The target was a DUF4258 domain-containing protein from Actinomycetes, and the binder was a small helical protein of 89 residues.

Target sequence: MPRKITIHGEERLRQRGITREDVESALNRPHRVKPGQLGSKWVYGYDTEGRILKVCISTNDENTVITAARPDSN

Starting binder sequence: NSKNLSLEEKLLLAADLAQKAYEAAQAKPSFSVEDKIMKAVAVFIDELDENLSDIDPKIAQVGLNAVKESIKKGSFSRDEVFQKMLAAQ

Co-folded model of the target and the binder:
């Protein structure tokens, strides 16, 4: 049932202090979706504390999570 | 930000991001070839979306294919990847 996250995604989550629960929350409470490269898409949703989190998923790989970030973290 | 980059500069950056994805995969020596490819694909997509979101999707695909082939053969040539991208546009 839990959505798969790539090894890369797990490293990014750890680096950025984002939990798996935050990612699942954002994917279940989407606000906006934007296209990405190579079959990816960005879901902007609300994390467990109601803050916006952008989550990149690969639609070519069963919607596996590639990464997540706070929108102003770059 | 890639907004002010020329086409050639964008292709060079794309080749650099492909190299970064390859190197991230090779930093996992215990991974199978398949797991290295999965790692590199994720890195490349993440890097493209962050640093070069406006690249032609056809060029992005050339880069992805080059990364996969490089992992299978165990070597990576940034200049070769750049030339393939240039030839494809």
């Amino acid at each position: 049932m839990p959505r798969k996250i790539t090894i890369h995604g797990e490293e990014r989550l750890r680096q950025r202090g984002i939990t798996r629960e935050d990612v699942e929350s954002a994917l279940n409470r989407p606000h906006r979706v934007k296209p990405g490269q190579l079959g990816s898409k960005w879901v902007y949703g609300y994390d467990t504390e109601g803050r916006i989190l952008k989550v990149c998923i690969s639609t070519n790989d069963e919607n596996t999570v590639i990464t997540a970030a706070r929108p102003d973290s770059n | 930000n890639s907004k002010n980059l020329s086409l050639e500069e964008k292709l060079l950056l794309a080749a650099d991001l492909a190299q970064k994805a390859y190197e991230a995969a090779q930093a996992k020596p215990s991974f199978s070839v398949e797991d290295k490819i999965m790692k590199a694909v994720a890195v490349f997509i993440d890097e493209l979306d962050e640093n070069l979101s406006d690249i032609d999707p056809k060029i992005a695909q050339v880069g992805l294919n080059a990364v996969k082939e490089s992992i299978k053969k165990g070597s990576f040539s940034r200049d070769e990847v750049f030339q393939k991208m240039l030839a494809a546009q």

The structures below, and every gain or loss in binding, were computed; none was measured in an experiment.

The first candidate carried the substitution L48Y. Leu48 sat on the binder's second helix, where it made only slight contact with the target's Gln37 and Leu38. For the L48Y variant, the interface with the target was predicted to bind far worse, so the starting design remained the best design so far. The model no longer settled on a reliable placement for the binder, which leaves no new contacts to describe. A likely reason is size: tyrosine's ring is much bulkier than leucine's side chain, and the space there may not have admitted it.

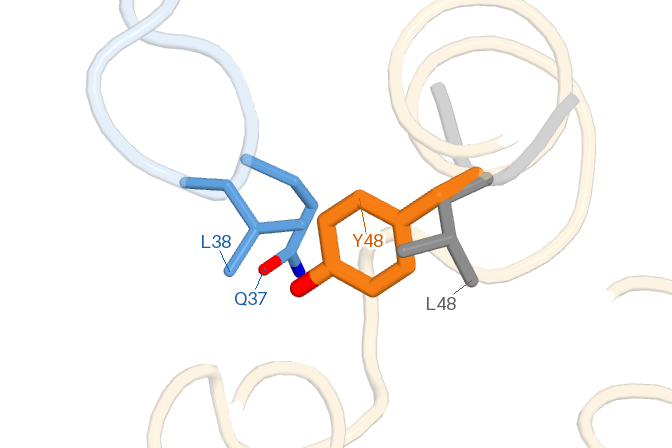
L48Y laid onto the earlier design's pose, with the old side chain in gray, the new one in orange and the target's Gln37 and Leu38 in blue. Each close-up shows one of several predicted models, with close polar atoms joined by dashes; the description keeps to bonds found in a majority of the models.

The next candidate, again built on the starting design, was I45Y. Ile45 lay on the same helix, and its branched, nonpolar side chain packed against the target's Leu38. The I45Y variant probably bound much less strongly, according to the prediction, and it was set aside. Its position on the target could not be modelled with confidence. Tyrosine is larger than isoleucine and carries a polar hydroxyl, so it was probably a poor replacement in a nonpolar contact.

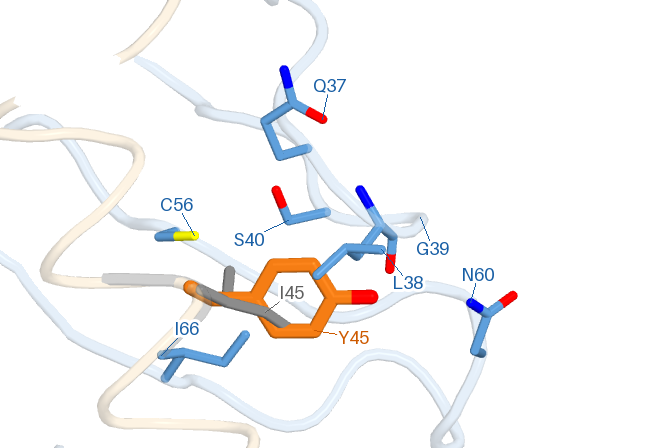
I45Y laid onto the earlier design's pose, near the target's Gln37, Leu38, Gly39, Ser40, Cys56, Asn60 and Ile66.

L48F returned to the binder's Leu48, with its light contacts to the target's Gln37 and Leu38. Phenylalanine resembles tyrosine without the hydroxyl, so this candidate tested a bulky ring that was wholly nonpolar. Making L48F in this binder was predicted to send binding to the target down, and by a large amount. The starting design was kept. Once more the binder had no dependable modelled placement. Since both aromatic residues fared badly, the ring's bulk is a more likely cause than the hydroxyl's polarity.

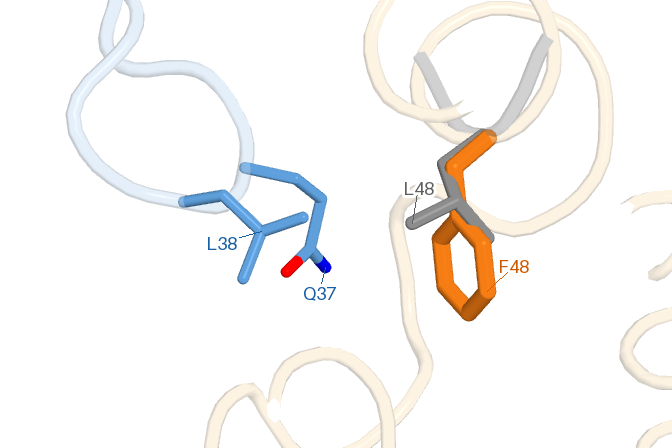
L48F laid onto the earlier design's pose, with the target's Gln37 and Leu38.

D46A changed one of the most connected residues of the second helix. The binder's Asp46 hydrogen-bonded to the target's His8 and Thr67, packed against both, and formed a salt bridge with the target's Arg12. D46A was predicted to weaken binding severely, and the starting design stayed in place. The variant's pose was too uncertain to yield contacts. Alanine has neither charge nor a polar side chain, so it could not have replaced the salt bridge or the hydrogen bonds, and that loss probably accounts for much of the decline.

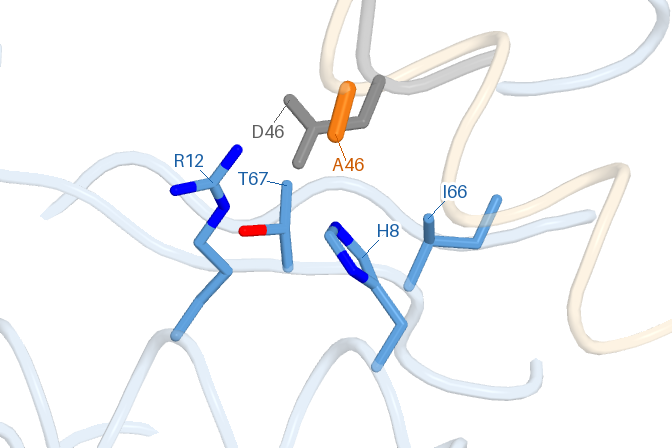
D46A, with the target's His8, Arg12, Ile66 and Thr67.

P57T moved to the third helix. The binder's Pro57 only grazed the target's Gln37. With P57T, binding was predicted to weaken greatly, and the candidate was not carried forward. No trustworthy arrangement of the complex emerged. So slight a contact does not explain so large a fall; proline is more rigid than threonine, and a change within the binder itself is possible, but the contacts cannot show it.

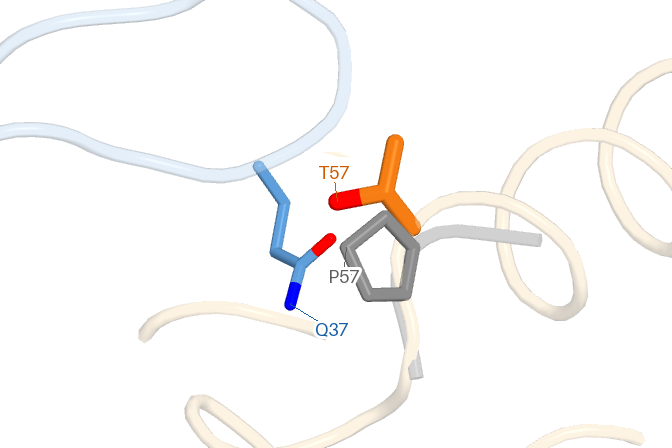
P57T laid onto the earlier design's pose, with the target's Gln37.

F44R replaced an aromatic residue on the second helix with a long, positively charged one. The binder's Phe44 had packed against the target's Leu38. Summed up in a word, the predicted effect of F44R on binding was "worse", though the drop was less extreme than those before it. The best design so far was still the starting one. The new arginine had no confidently modelled contacts. Its charge was probably ill suited to a place where a nonpolar ring had met a nonpolar leucine.

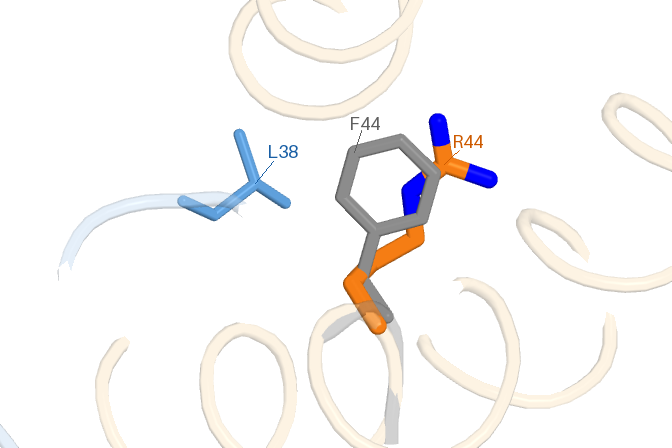
F44R, with the target's Leu38.

S53Q concerned a loop. There the binder's Ser53 used its backbone, not its side chain, to hydrogen-bond to the target's Gln37. For the S53Q variant, the interface was predicted to bind worse, and the substitution was dropped. Gln53 made only a faint contact with Gln37, and the backbone hydrogen bond was gone. The longer side chain may have disturbed the loop enough to cost that bond.

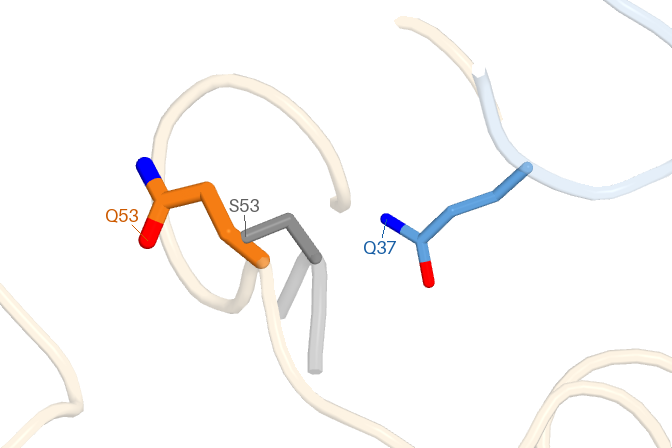
S53Q, with the target's Gln37.

D35K, also built on the starting design, reversed a charge on the second helix. The binder's Asp35 had no steady contact with the target. The D35K variant probably bound more strongly, by the model's estimate, and it became the best design so far. Lys35 just reached the target's Ile7, which seems too little to explain the gain. The switch from negative to positive charge may have helped, although no charged partner was seen.

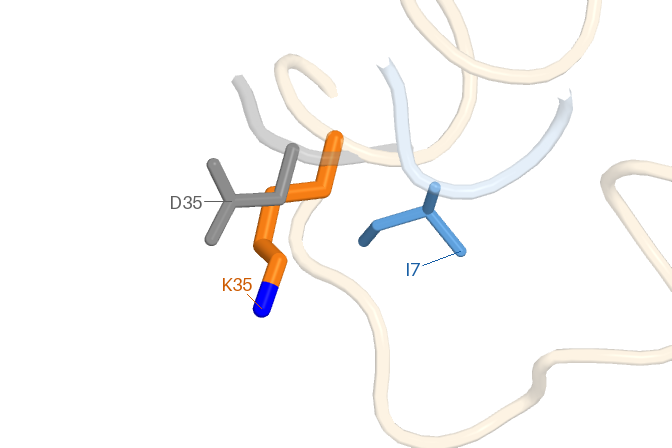
D35K, with the target's Ile7.

The following candidate added A42N to the design carrying D35K. The binder's Ala42, on the second helix, packed its small side chain against the target's His8. Making A42N here was predicted to lower binding sharply, so the D35K design was retained. The model gave no reliable pose for the variant. Asparagine is both larger and more polar than alanine, and either property could have been unwelcome at this close contact.

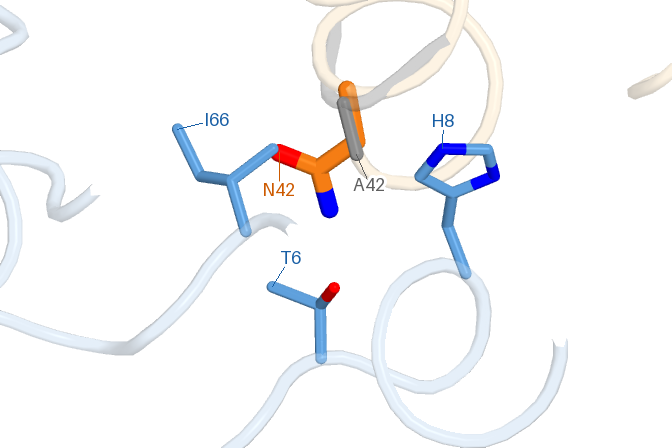
A42N laid onto the earlier design's pose, with the target's Thr6, His8 and Ile66.

D49I, made in the same D35K design, swapped an acidic residue of the second helix for a nonpolar one. The binder's Asp49 packed against the target's Trp42, hydrogen-bonded to it, and formed a salt bridge with the target's Lys54. D49I was predicted to weaken binding by a wide margin, and it was rejected. The binder's placement became uncertain. Isoleucine can pack, but its side chain can neither hydrogen-bond nor form a salt bridge, which is the probable source of the loss.

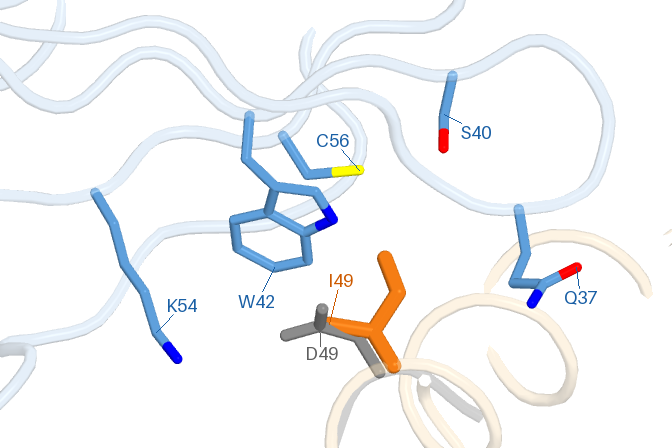
D49I laid onto the earlier design's pose, with the target's Gln37, Ser40, Trp42, Lys54 and Cys56.

I45L was a much gentler change than the earlier tyrosine at this position. In the D35K design, the binder's Ile45 packed against the target's Leu38 and Ile66. With I45L, binding was nevertheless predicted to weaken greatly, and the D35K design stood. No confident set of contacts replaced the old one. Leucine and isoleucine are equally nonpolar and have the same number of atoms, so the shape of the side chain probably mattered here, not just its greasiness.

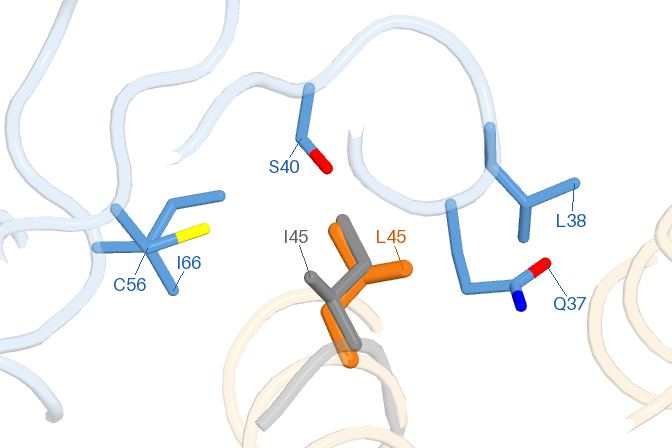
I45L, with the target's Gln37, Leu38, Ser40, Cys56 and Ile66.

D56S removed a negative charge from a binder loop. Asp56 had no steady contact with the target in the D35K design. In a word, the predicted effect of D56S on binding was "better", and the design with D35K and D56S became the new best. Ser56 made a marginal contact with the target's Gln37, while the binder's Asp49 now packed against Gln37 as well. Losing the negative charge may have eased the approach of this region, but the contacts offer only modest support.

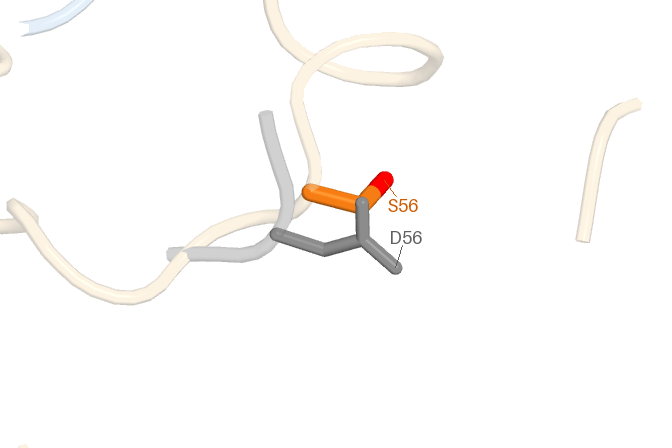
D56S, where no target residue lies close enough to be drawn.

D49N was then tried on that design. The binder's Asp49 packed against the target's Gly36, Gln37 and Trp42, and its side chain hydrogen-bonded to the backbone of Gln37 and to Ser40 and Trp42. For the D49N variant, the interface was predicted to bind better, and the substitution was carried forward. Asn49 kept the hydrogen bonds to the Gln37 backbone and to Ser40, along with packing against Gln37 and Trp42, but lost the bond to Trp42 and the contact with Gly36. A neutral polar side chain probably suited this spot, though the contacts alone do not show why it surpassed aspartate.

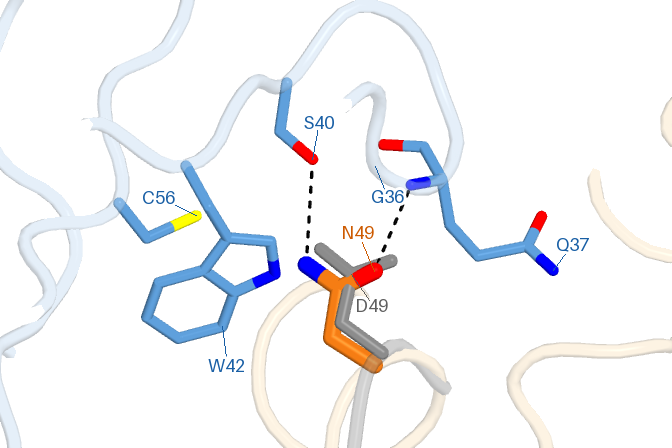
D49N, with the target's Gly36, Gln37, Ser40, Trp42 and Cys56.

A42N was tested again, now alongside D35K, D56S and D49N. In this setting the binder's Ala42 packed against the target's Thr6 and His8. The A42N variant probably bound far less strongly, the prediction said, and alanine was kept. This time the contacts were resolved: Asn42 still packed against Thr6 and His8, and added Ile66. More contact therefore did not mean better predicted binding. Placing a larger, polar group against nonpolar Ile66 may have been costly.

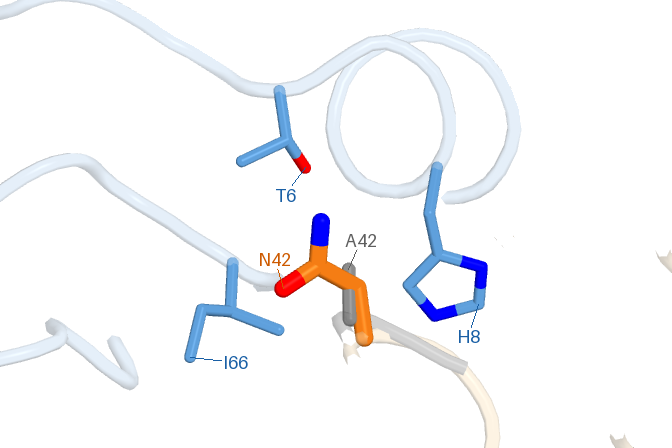
A42N in the later design, with the target's Thr6, His8 and Ile66.

A42G took the same position in the opposite direction, to no side chain beyond hydrogen. The starting point was again Ala42 packed against the target's Thr6 and His8. Making A42G was predicted to reduce binding greatly, and the design with Ala42 remained the best so far. The variant had no well-defined pose. Glycine gave up the small nonpolar group that had made the contact, which probably contributed.

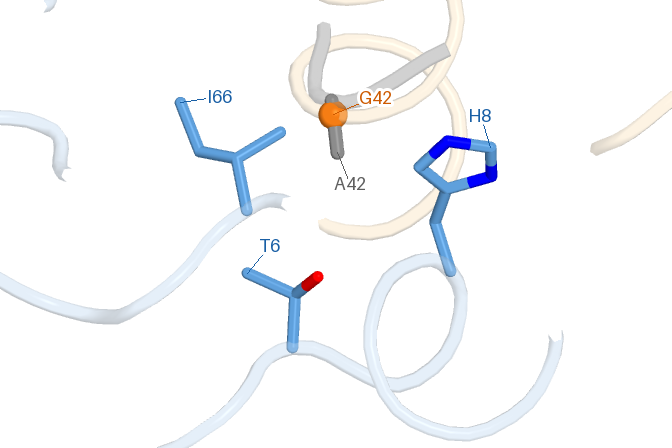
A42G, with the target's Thr6, His8 and Ile66.

K39Y exchanged a charged residue on the second helix for an aromatic one. The binder's Lys39 had formed a salt bridge with the target's Glu11. K39Y was predicted to improve binding, and it joined D35K, D56S and D49N in the best design so far. Tyr39 packed against the target's Ile7, His8 and Glu11 and hydrogen-bonded to Glu11; nearby, the binder's Lys35 now packed against Ile7. The broad aromatic side chain probably gained more from packing than was lost with the salt bridge.

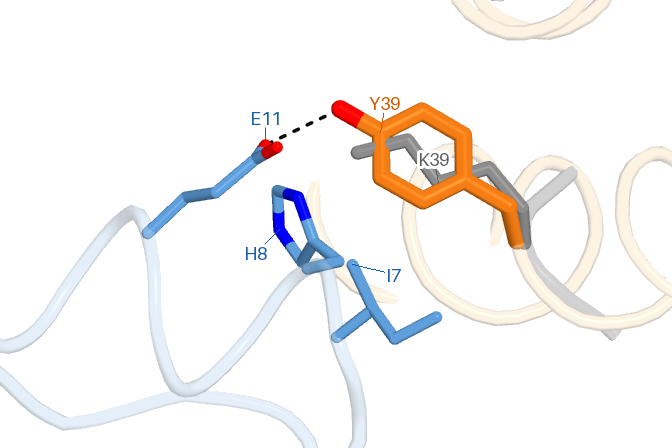
K39Y, with the target's Ile7, His8 and Glu11.

That last candidate was the best overall, with predicted binding far better than that of the starting design. It carried D35K, K39Y, D49N and D56S.

Final binder sequence: NSKNLSLEEKLLLAADLAQKAYEAAQAKPSFSVEKKIMYAVAVFIDELNENLSDISPKIAQVGLNAVKESIKKGSFSRDEVFQKMLAAQ

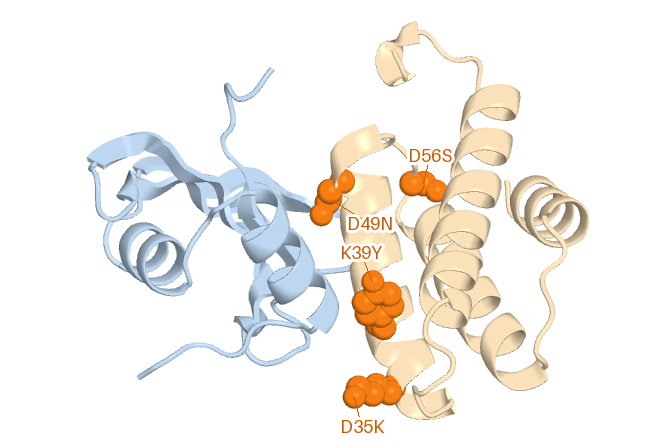
The whole final complex, with the target in pale blue, the binder in pale orange and the side chains that differ from the start as orange spheres.

For this target, the predictions favored a binder whose second helix carried most of the interface. Near the target's Leu38 and Ile66, they favored isoleucine at position 45, where even leucine fared badly, and a nonpolar aromatic at position 44 rather than a positive charge. Position 42 called for alanine: asparagine and glycine both did poorly, so a small side chain seemed necessary, but not its absence. At position 48, leucine was preferred to either bulky ring.

Polar contacts needed equal care. Asp46 was worth keeping for its links to the target's His8 and Arg12. Position 49 needed a side chain able to hydrogen-bond near Gln37 and Ser40; asparagine was favored over aspartate, and isoleucine was to be avoided. At position 39, tyrosine could pack against Ile7 and His8 while still bonding to Glu11.

At the edges, lysine at 35 and serine at 56 were favored over aspartate, for reasons the contacts left uncertain. Ser53 and Pro57 were best left alone, the first probably for its loop's backbone bond to Gln37, the second without a clear explanation.